Side-chain changes in a minibinder against a Timema fibronectin type-III domain-containing protein

The target is a fibronectin type-III domain-containing protein from Timema: MLGLQVFTSSAGPERVQLIKPMLTVLGPEAVTVRWKSPPCAEQFLVCWGSWKDRGNHTCTSVTNTSHTATGLQPDTKYTFIVTALGSNGERSDPFVFAALMPRGETIVD

The starting minibinder is: QYEIEIDVEPFIYFLFDGRITPGQASRQFKEFTKKQRRRFVRLFRRIAKEEGIKAKIRVRYEGDGVEADIKVKKPQ

Folding the sequences together gives this model.
């Protein structure tokens, strides 16, 4: 039991914060998303999907403040959602953003 | 490898799809830059019209603060 309570857990953690760079595109099919953890977050739910198919998101839980999404479609806009989870399962406000994945074509001279 | 800047447009789609609440949207709106806020309002109204969604946003500027009252009638 914590002898010091700095935060209330009834409201859940605060929303994750931006880190620059927020996205690092590794190629046309992969991107790394990064964020800054709020106080009292124990894990993060990271979801992503193409914005045209907004009902079908892939989600994973991580304890780190980054995640690499793979298997993405080139030349496709993806939406990302990061939600912090506290020890009692309370959810933060989600942080929602999008990126356009580059085309799979490389122009080489 | 390159950085991609945040776009507020997908946020509006998630709001209209019910994946985020109007309250959550209002709280994040306060943290947008001035440019992002203007773009958000324009796109909010345009997308609501295009998708046939009854939605309203009312932005109030008081001193140094900004408030957004967002209402979305369920699309379902």
């Amino acid at each position: 039991m914590l002898g010091l309570q700095v935060f209330t857990s009834s409201a859940g953690p605060e929303r994750v914060q931006l880190i620059k760079p927020m996205l690092t595109v590794l190629g046309p099919e992969a991107v790394t998303v990064r964020w800054k953890s709020p106080p009292c977050a124990e894990q993060f739910l990271v979801c992503w999907g193409s914005w045209k198919d907004r009902g079908n998101h892939t989600c994973t839980s991580v304890t780190n403040t980054s995640h690499t999404a793979t298997g993405l479609q080139p030349d496709t806009k993806y939406t990302f959602i990061v939600t912090a989870l506290g020890s009692n399962g309370e959810r933060s406000d989600p942080f929602v953003f999008a990126a356009l994945m580059p085309r799979g074509e490389t122009i080489v001279d | 490898q390159y950085e991609i800047e945040i776009d507020v447009e997908p946020f509006i789609y998630f709001l209209f799809d019910g994946r985020i609440t109007p309250g959550q949207a209002s709280r994040q709106f306060k943290e947008f830059t001035k440019k992002q806020r203007r773009r958000f309002v324009r796109l909010f109204r345009r997308i609501a019209k295009e998708e046939g969604i009854k939605a309203k946003i009312r932005v109030r500027y008081e001193g140094d603060g900004v408030e957004a009252d967002i209402k979305v009638k369920k699309p379902q």

All structures here are predicted, and each statement about binding is computed from them rather than measured.

The first candidate changes binder Gln1 to Ile and Ile20 to Trp, and is predicted to bind more weakly than its parent, the starting design. In the parent, Gln1 grazes the target strand around Val25, and Ile20 rests on target Pro94. The candidate cannot be placed reliably, so neither change can be singled out.

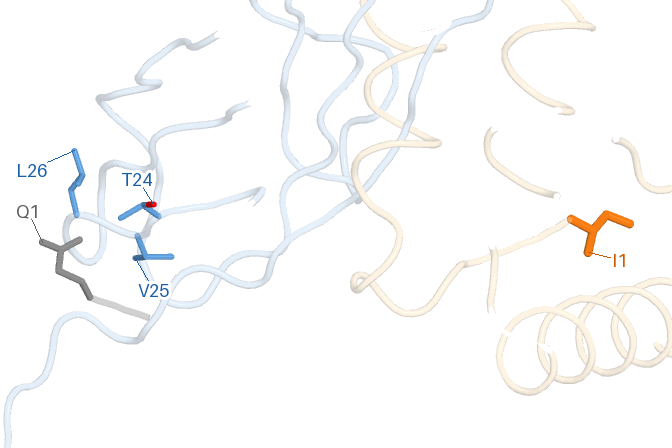
Gln1 to Ile on the parent's pose, with the old side chain gray, the new one orange, and target Thr24, Val25 and Leu26 blue. Each close-up shows one of several predicted models, with close polar atoms joined by dashes; the text counts only contacts that most of the models share.

Changing Gln24 to Ser weakens predicted binding. Gln24, in the binder's second helix, lies against target Pro94. Serine may be too short to reach it, though there is no dependable pose to confirm this.

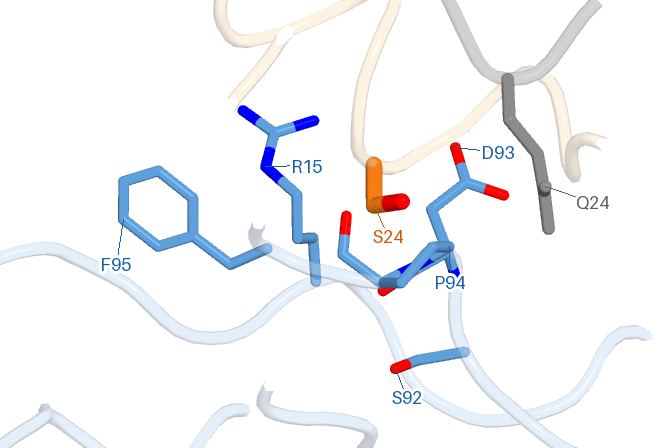
Gln24 to Ser on the parent's pose, near target Asp93 and Pro94.

With Gln28 to Glu, computed binding goes down. Gln28 sits in the same helix, against target Arg15 and Phe95. The new pose is uncertain, but partly burying a charge may cost more than any attraction to the arginine returns.

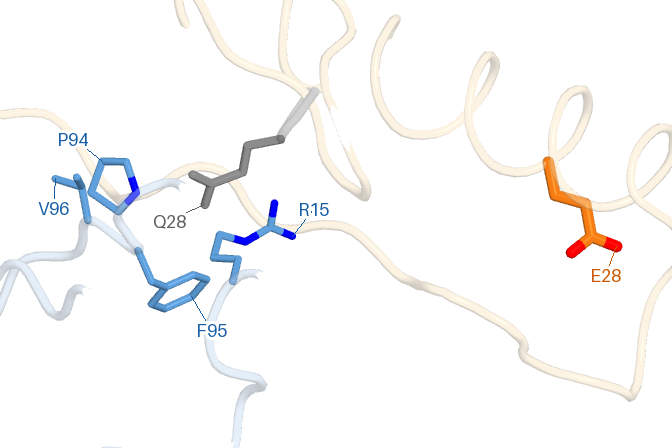
Gln28 to Glu on the parent's pose, near target Arg15 and Phe95.

Asp17 to Glu and Glu31 to Gln together increase predicted affinity, and this candidate becomes the parent. In the first helix, Glu17 keeps the salt bridge to target Arg54. In the second, Gln31 gives up a salt bridge to target Arg15 and rests on target Gln17. Binder Ile4 also gains a backbone hydrogen bond to target Leu23, and binder Glu3 a salt bridge to target Lys20, so the benefit may come partly from a better-seated first strand.

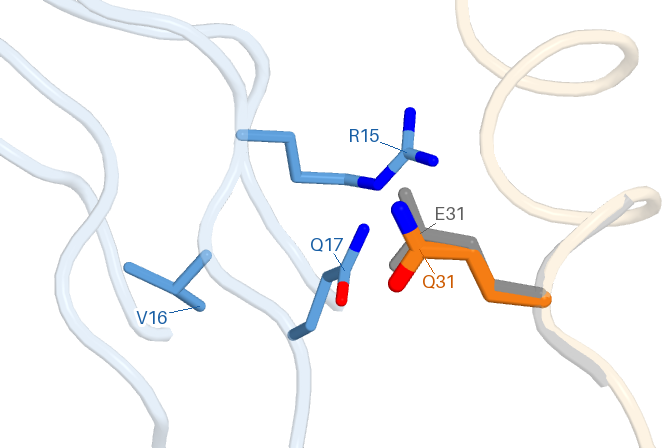
Glu31 to Gln on the new pose, near target Arg15 and Gln17.

Ile4 to Gln is predicted to bind more tightly and is carried forward. This strand position keeps its backbone bond to target Leu23 and its contact with Val25, while adding a hydrogen bond to the backbone of target Leu100. An amide can satisfy a backbone group as isoleucine cannot, which plausibly outweighs the loss of binder Glu3's salt bridge.

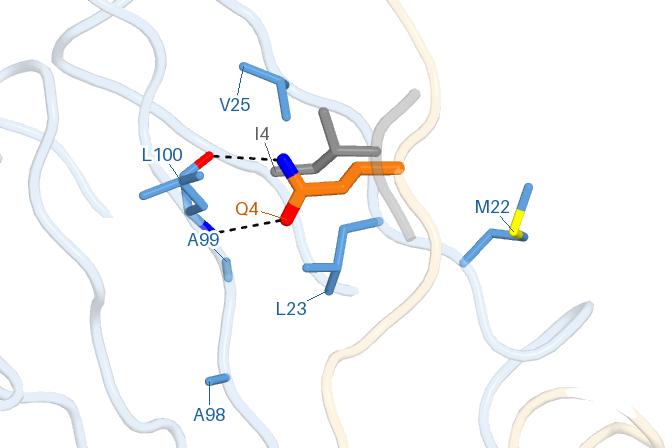
Ile4 to Gln, with target Leu23, Val25 and Leu100.

Pro10 to Gly decreases predicted affinity. Near the start of the first helix, the proline ring nestles against target Trp51, Thr79, Phe97 and Ala98, whereas glycine only brushes Thr79. The binder shifts, and its Tyr2 loses a backbone bond to target Val25. Lost packing and added flexibility probably both contribute.

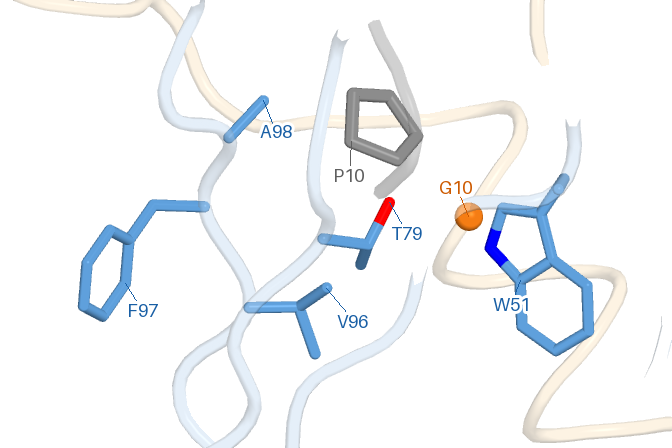
Pro10 to Gly, with target Trp51, Thr79 and Phe97.

When Phe11 to Leu is paired with Gln24 to Glu, computed binding goes up, giving a new parent. Leucine covers target Val96 as phenylalanine did. Glu24 still touches target Asp93, but trades a hydrogen bond for a close approach of like charges. These contacts do not explain the gain.

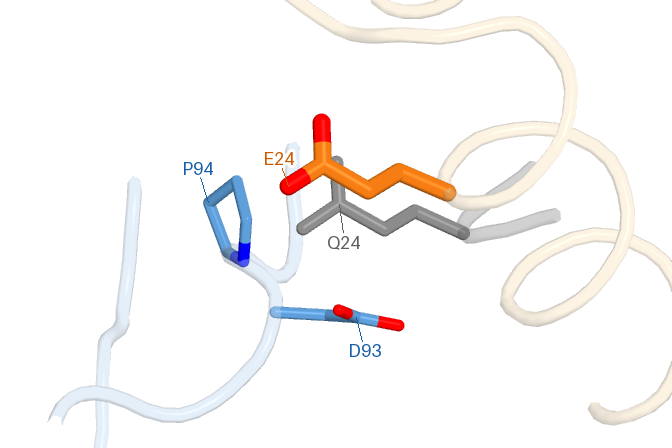
Gln24 to Glu, with target Asp93 and Pro94.

Glu5 to Asp with Glu9 to Tyr strengthens predicted binding, and both are kept. On the first strand, the shorter Asp5 largely withdraws from target Met22. In the first helix, Tyr9 replaces a salt bridge to target Lys77 with packing against Trp51, Lys77 and Ala98, and binder Asp7 also loses its bridge to that lysine. An aromatic ring may suit this patch better than charge pairing, although the tyrosine is not tested alone.

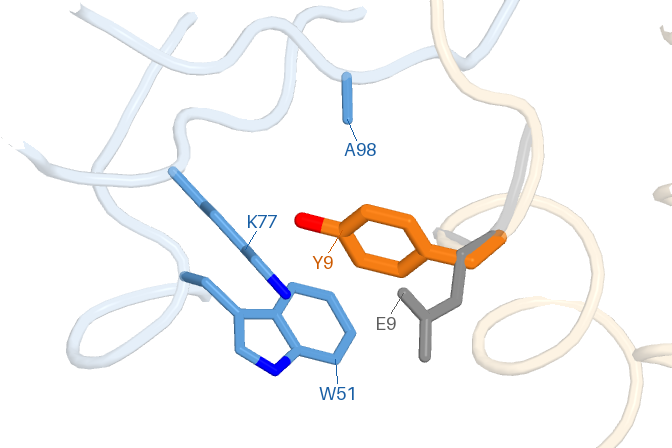
Glu9 to Tyr, with target Trp51, Lys77 and Ala98.

A candidate carrying Asp5 to Thr and Glu24 to Tyr is predicted to bind far more weakly. In the parent, Asp5 skims target Pro21 and Met22, and Glu24 lies against target Asp93. No reliable pose emerges to explain the drop, but removing a like-charge pair evidently does not guarantee a gain.

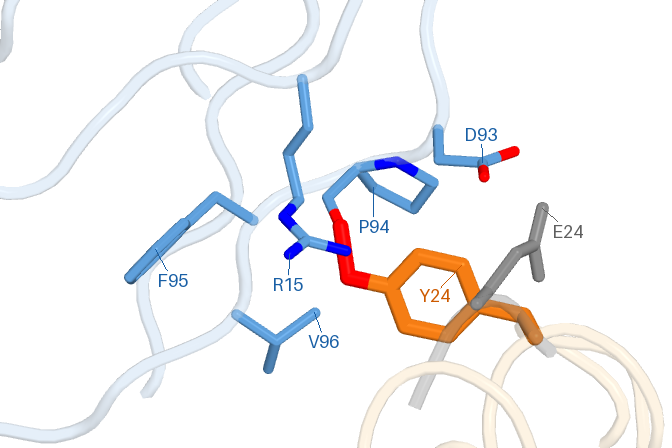
Glu24 to Tyr, with target Asp93, Pro94 and Phe95.

Predicted affinity falls sharply with Leu11 to Phe and Glu24 to Pro. The parent's residues touch target Val96 and Asp93 respectively, while the candidate's placement is uncertain. Since earlier parents accommodate Phe11, the likelier cause is proline, which lacks a backbone amide hydrogen and may distort the second helix.

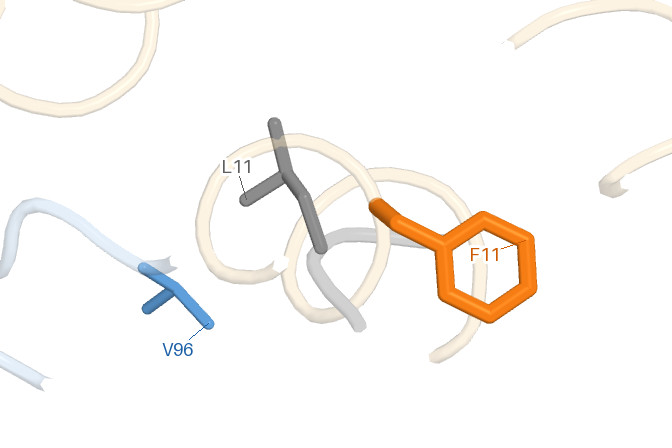
Leu11 to Phe on the parent's pose, near target Val96.

Ile6 to Leu together with Ile20 to Ala makes predicted binding much weaker. Ile6, in the loop after the first strand, fits among target Leu18, Pro21, Leu23, Phe95 and Phe97, while Ile20 hardly reaches target Pro94 and Val96. Leucine's different branching may fit poorly, or alanine may undermine the binder's fold. With no trustworthy pose, the cause stays open.

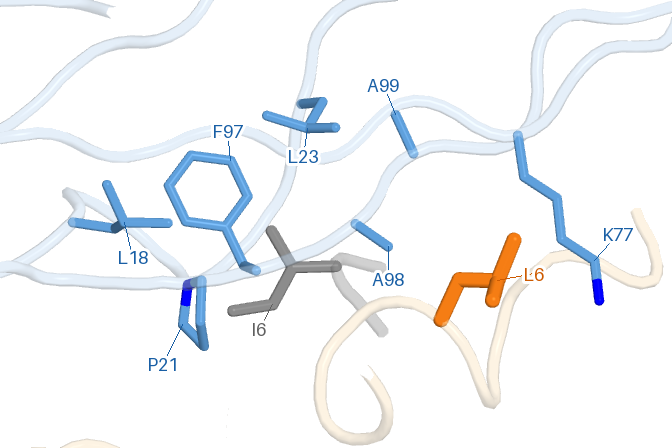
Ile6 to Leu on the parent's pose, near target Leu18, Leu23 and Phe97.

Ile6 to Phe leaves computed binding about the same, and the parent stays. The ring keeps contact with target Pro21, Leu23, Phe95 and Phe97 and reaches Lys20, but loses Leu18 and the backbone bond to Pro21. This hydrophobic patch seems to accept a larger residue without rewarding it.

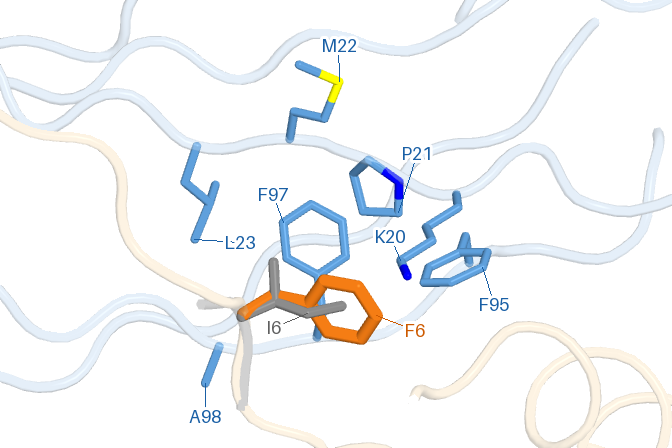
Ile6 to Phe, with target Pro21, Leu23, Phe95 and Phe97.

With Glu3 to Pro and Gln36 to Gly, computed binding drops steeply. Glu3 lies on target Met22, and Gln36, in the third helix, on target Pro21. The candidate has no dependable pose. Proline could disturb the strand pairing on either side of it, and glycine could loosen the helix.

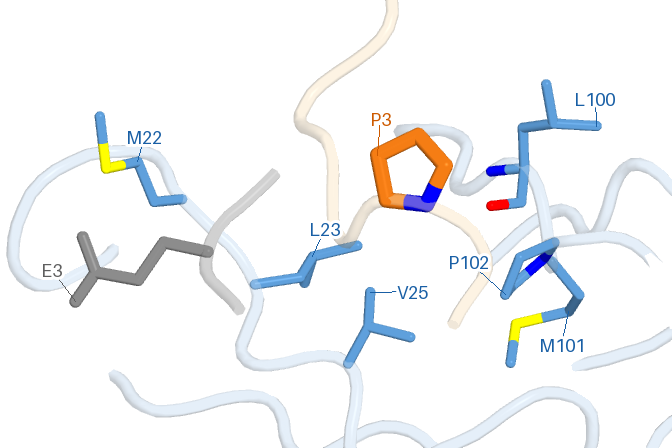
Glu3 to Pro on the parent's pose, near target Met22 and Leu23.

Tyr9 to Phe plus Pro10 to Thr greatly decreases predicted affinity. Between them, the parent's residues cover target Trp51, Lys77, Thr79, Phe97 and Ala98. The new contacts cannot be assigned. The earlier glycine result points toward the lost proline, though tyrosine's hydroxyl may matter too.

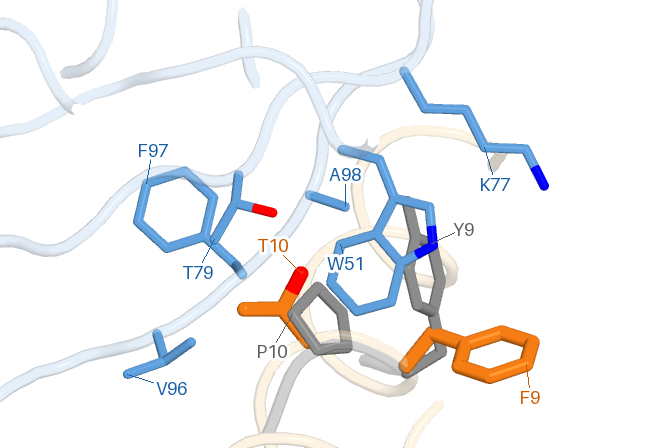
Tyr9 to Phe and Pro10 to Thr on the parent's pose, near target Trp51, Lys77 and Thr79.

Combining Pro10 to Ala with Glu17 to Trp gives far weaker predicted binding. Alanine still touches target Thr79 and Phe97, but exchanges Ala98 for Val96. Tryptophan replaces the salt bridge to target Arg54 with packing against Trp51, Arg54 and Gly55. The binder moves and its Tyr2 comes away from target Val25, so the new packing apparently fails to repay what is lost.

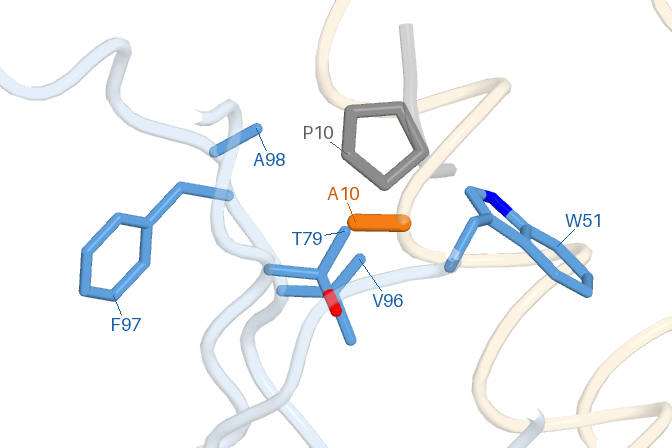
Pro10 to Ala, with target Thr79, Val96 and Phe97.

The candidate with Pro10 to Leu and Gln28 to Ile is predicted to bind much more weakly. It removes both the ring lying on target Thr79, Phe97 and Ala98 and the glutamine that, in this parent, hydrogen bonds to the backbone of target Val96. Either loss could be responsible, and the modelled pose is too uncertain to decide.

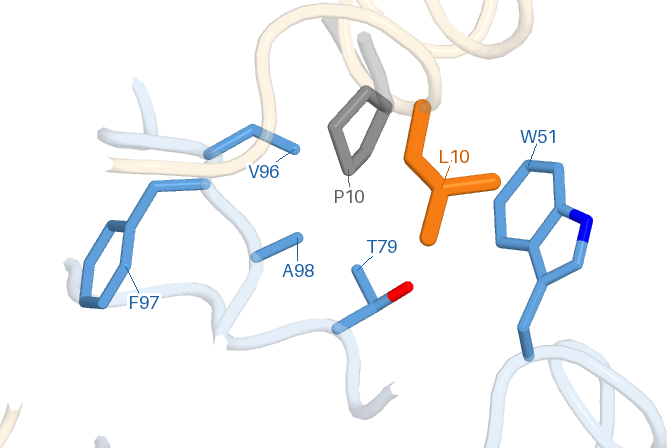
Pro10 to Leu on the parent's pose, near target Thr79, Phe97 and Ala98.

Gln1 to Asp leaves predicted affinity essentially unchanged and is not kept. The shorter residue retains contact with target Leu26 and loses Thr24, suggesting that the latter contact matters little.

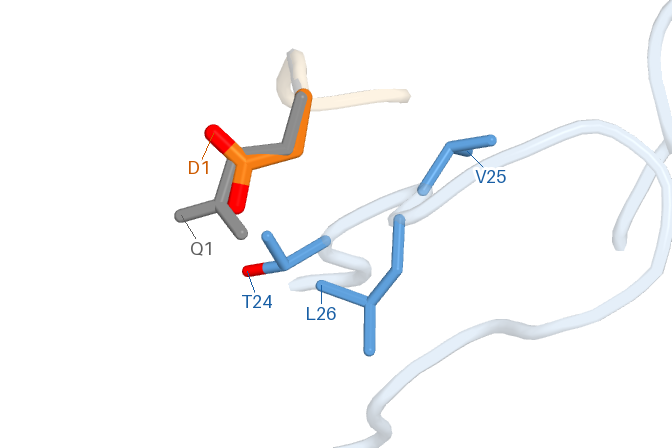
Gln1 to Asp, with target Thr24, Val25 and Leu26.

The best design overall carries Ile4 to Gln, Glu5 to Asp, Glu9 to Tyr, Phe11 to Leu, Asp17 to Glu, Gln24 to Glu and Glu31 to Gln. Its interface is modelled with confidence, and it is predicted to bind far more tightly than the starting design.

Its sequence is: QYEQDIDVYPLIYFLFEGRITPGEASRQFKQFTKKQRRRFVRLFRRIAKEEGIKAKIRVRYEGDGVEADIKVKKPQ

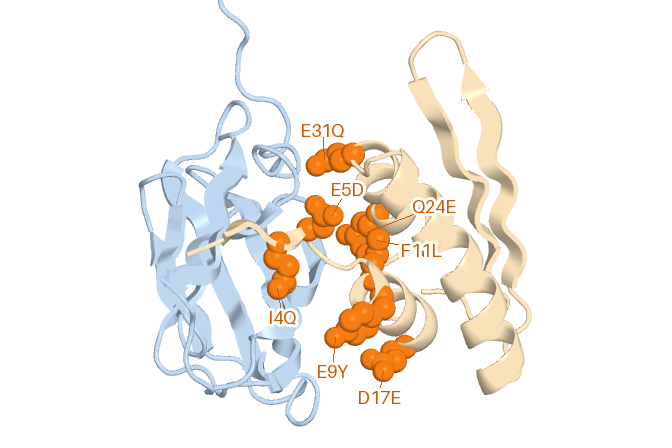
The final complex, with the target pale blue, the binder pale orange and the changed side chains as orange spheres.

The predictions favor a binder whose first strand pairs, through positions 2 and 4, with the backbone of target Val25 and Leu23. Glutamine at position 4, reaching the backbone of target Leu100, is the only gain traced to a single change. Binder position 6 suits a hydrophobic Ile or Phe against target Leu23, Phe95 and Phe97.

Along the first helix, the favored design lays Tyr9, Pro10, Leu11, Tyr13 and Phe14 across the target surface formed by Trp51, Thr79, Ile81 and Val96 to Ala98, with an acid at position 17 facing target Arg54. In the second helix, the predictions favor a neutral amide at position 28 and a long polar residue at 24. They argue against replacing Pro10, shortening position 24 to serine or putting an acid at 28. Less certainly, because these changes come paired with others, they also disfavor replacing Ile20 or introducing proline at position 3 or 24.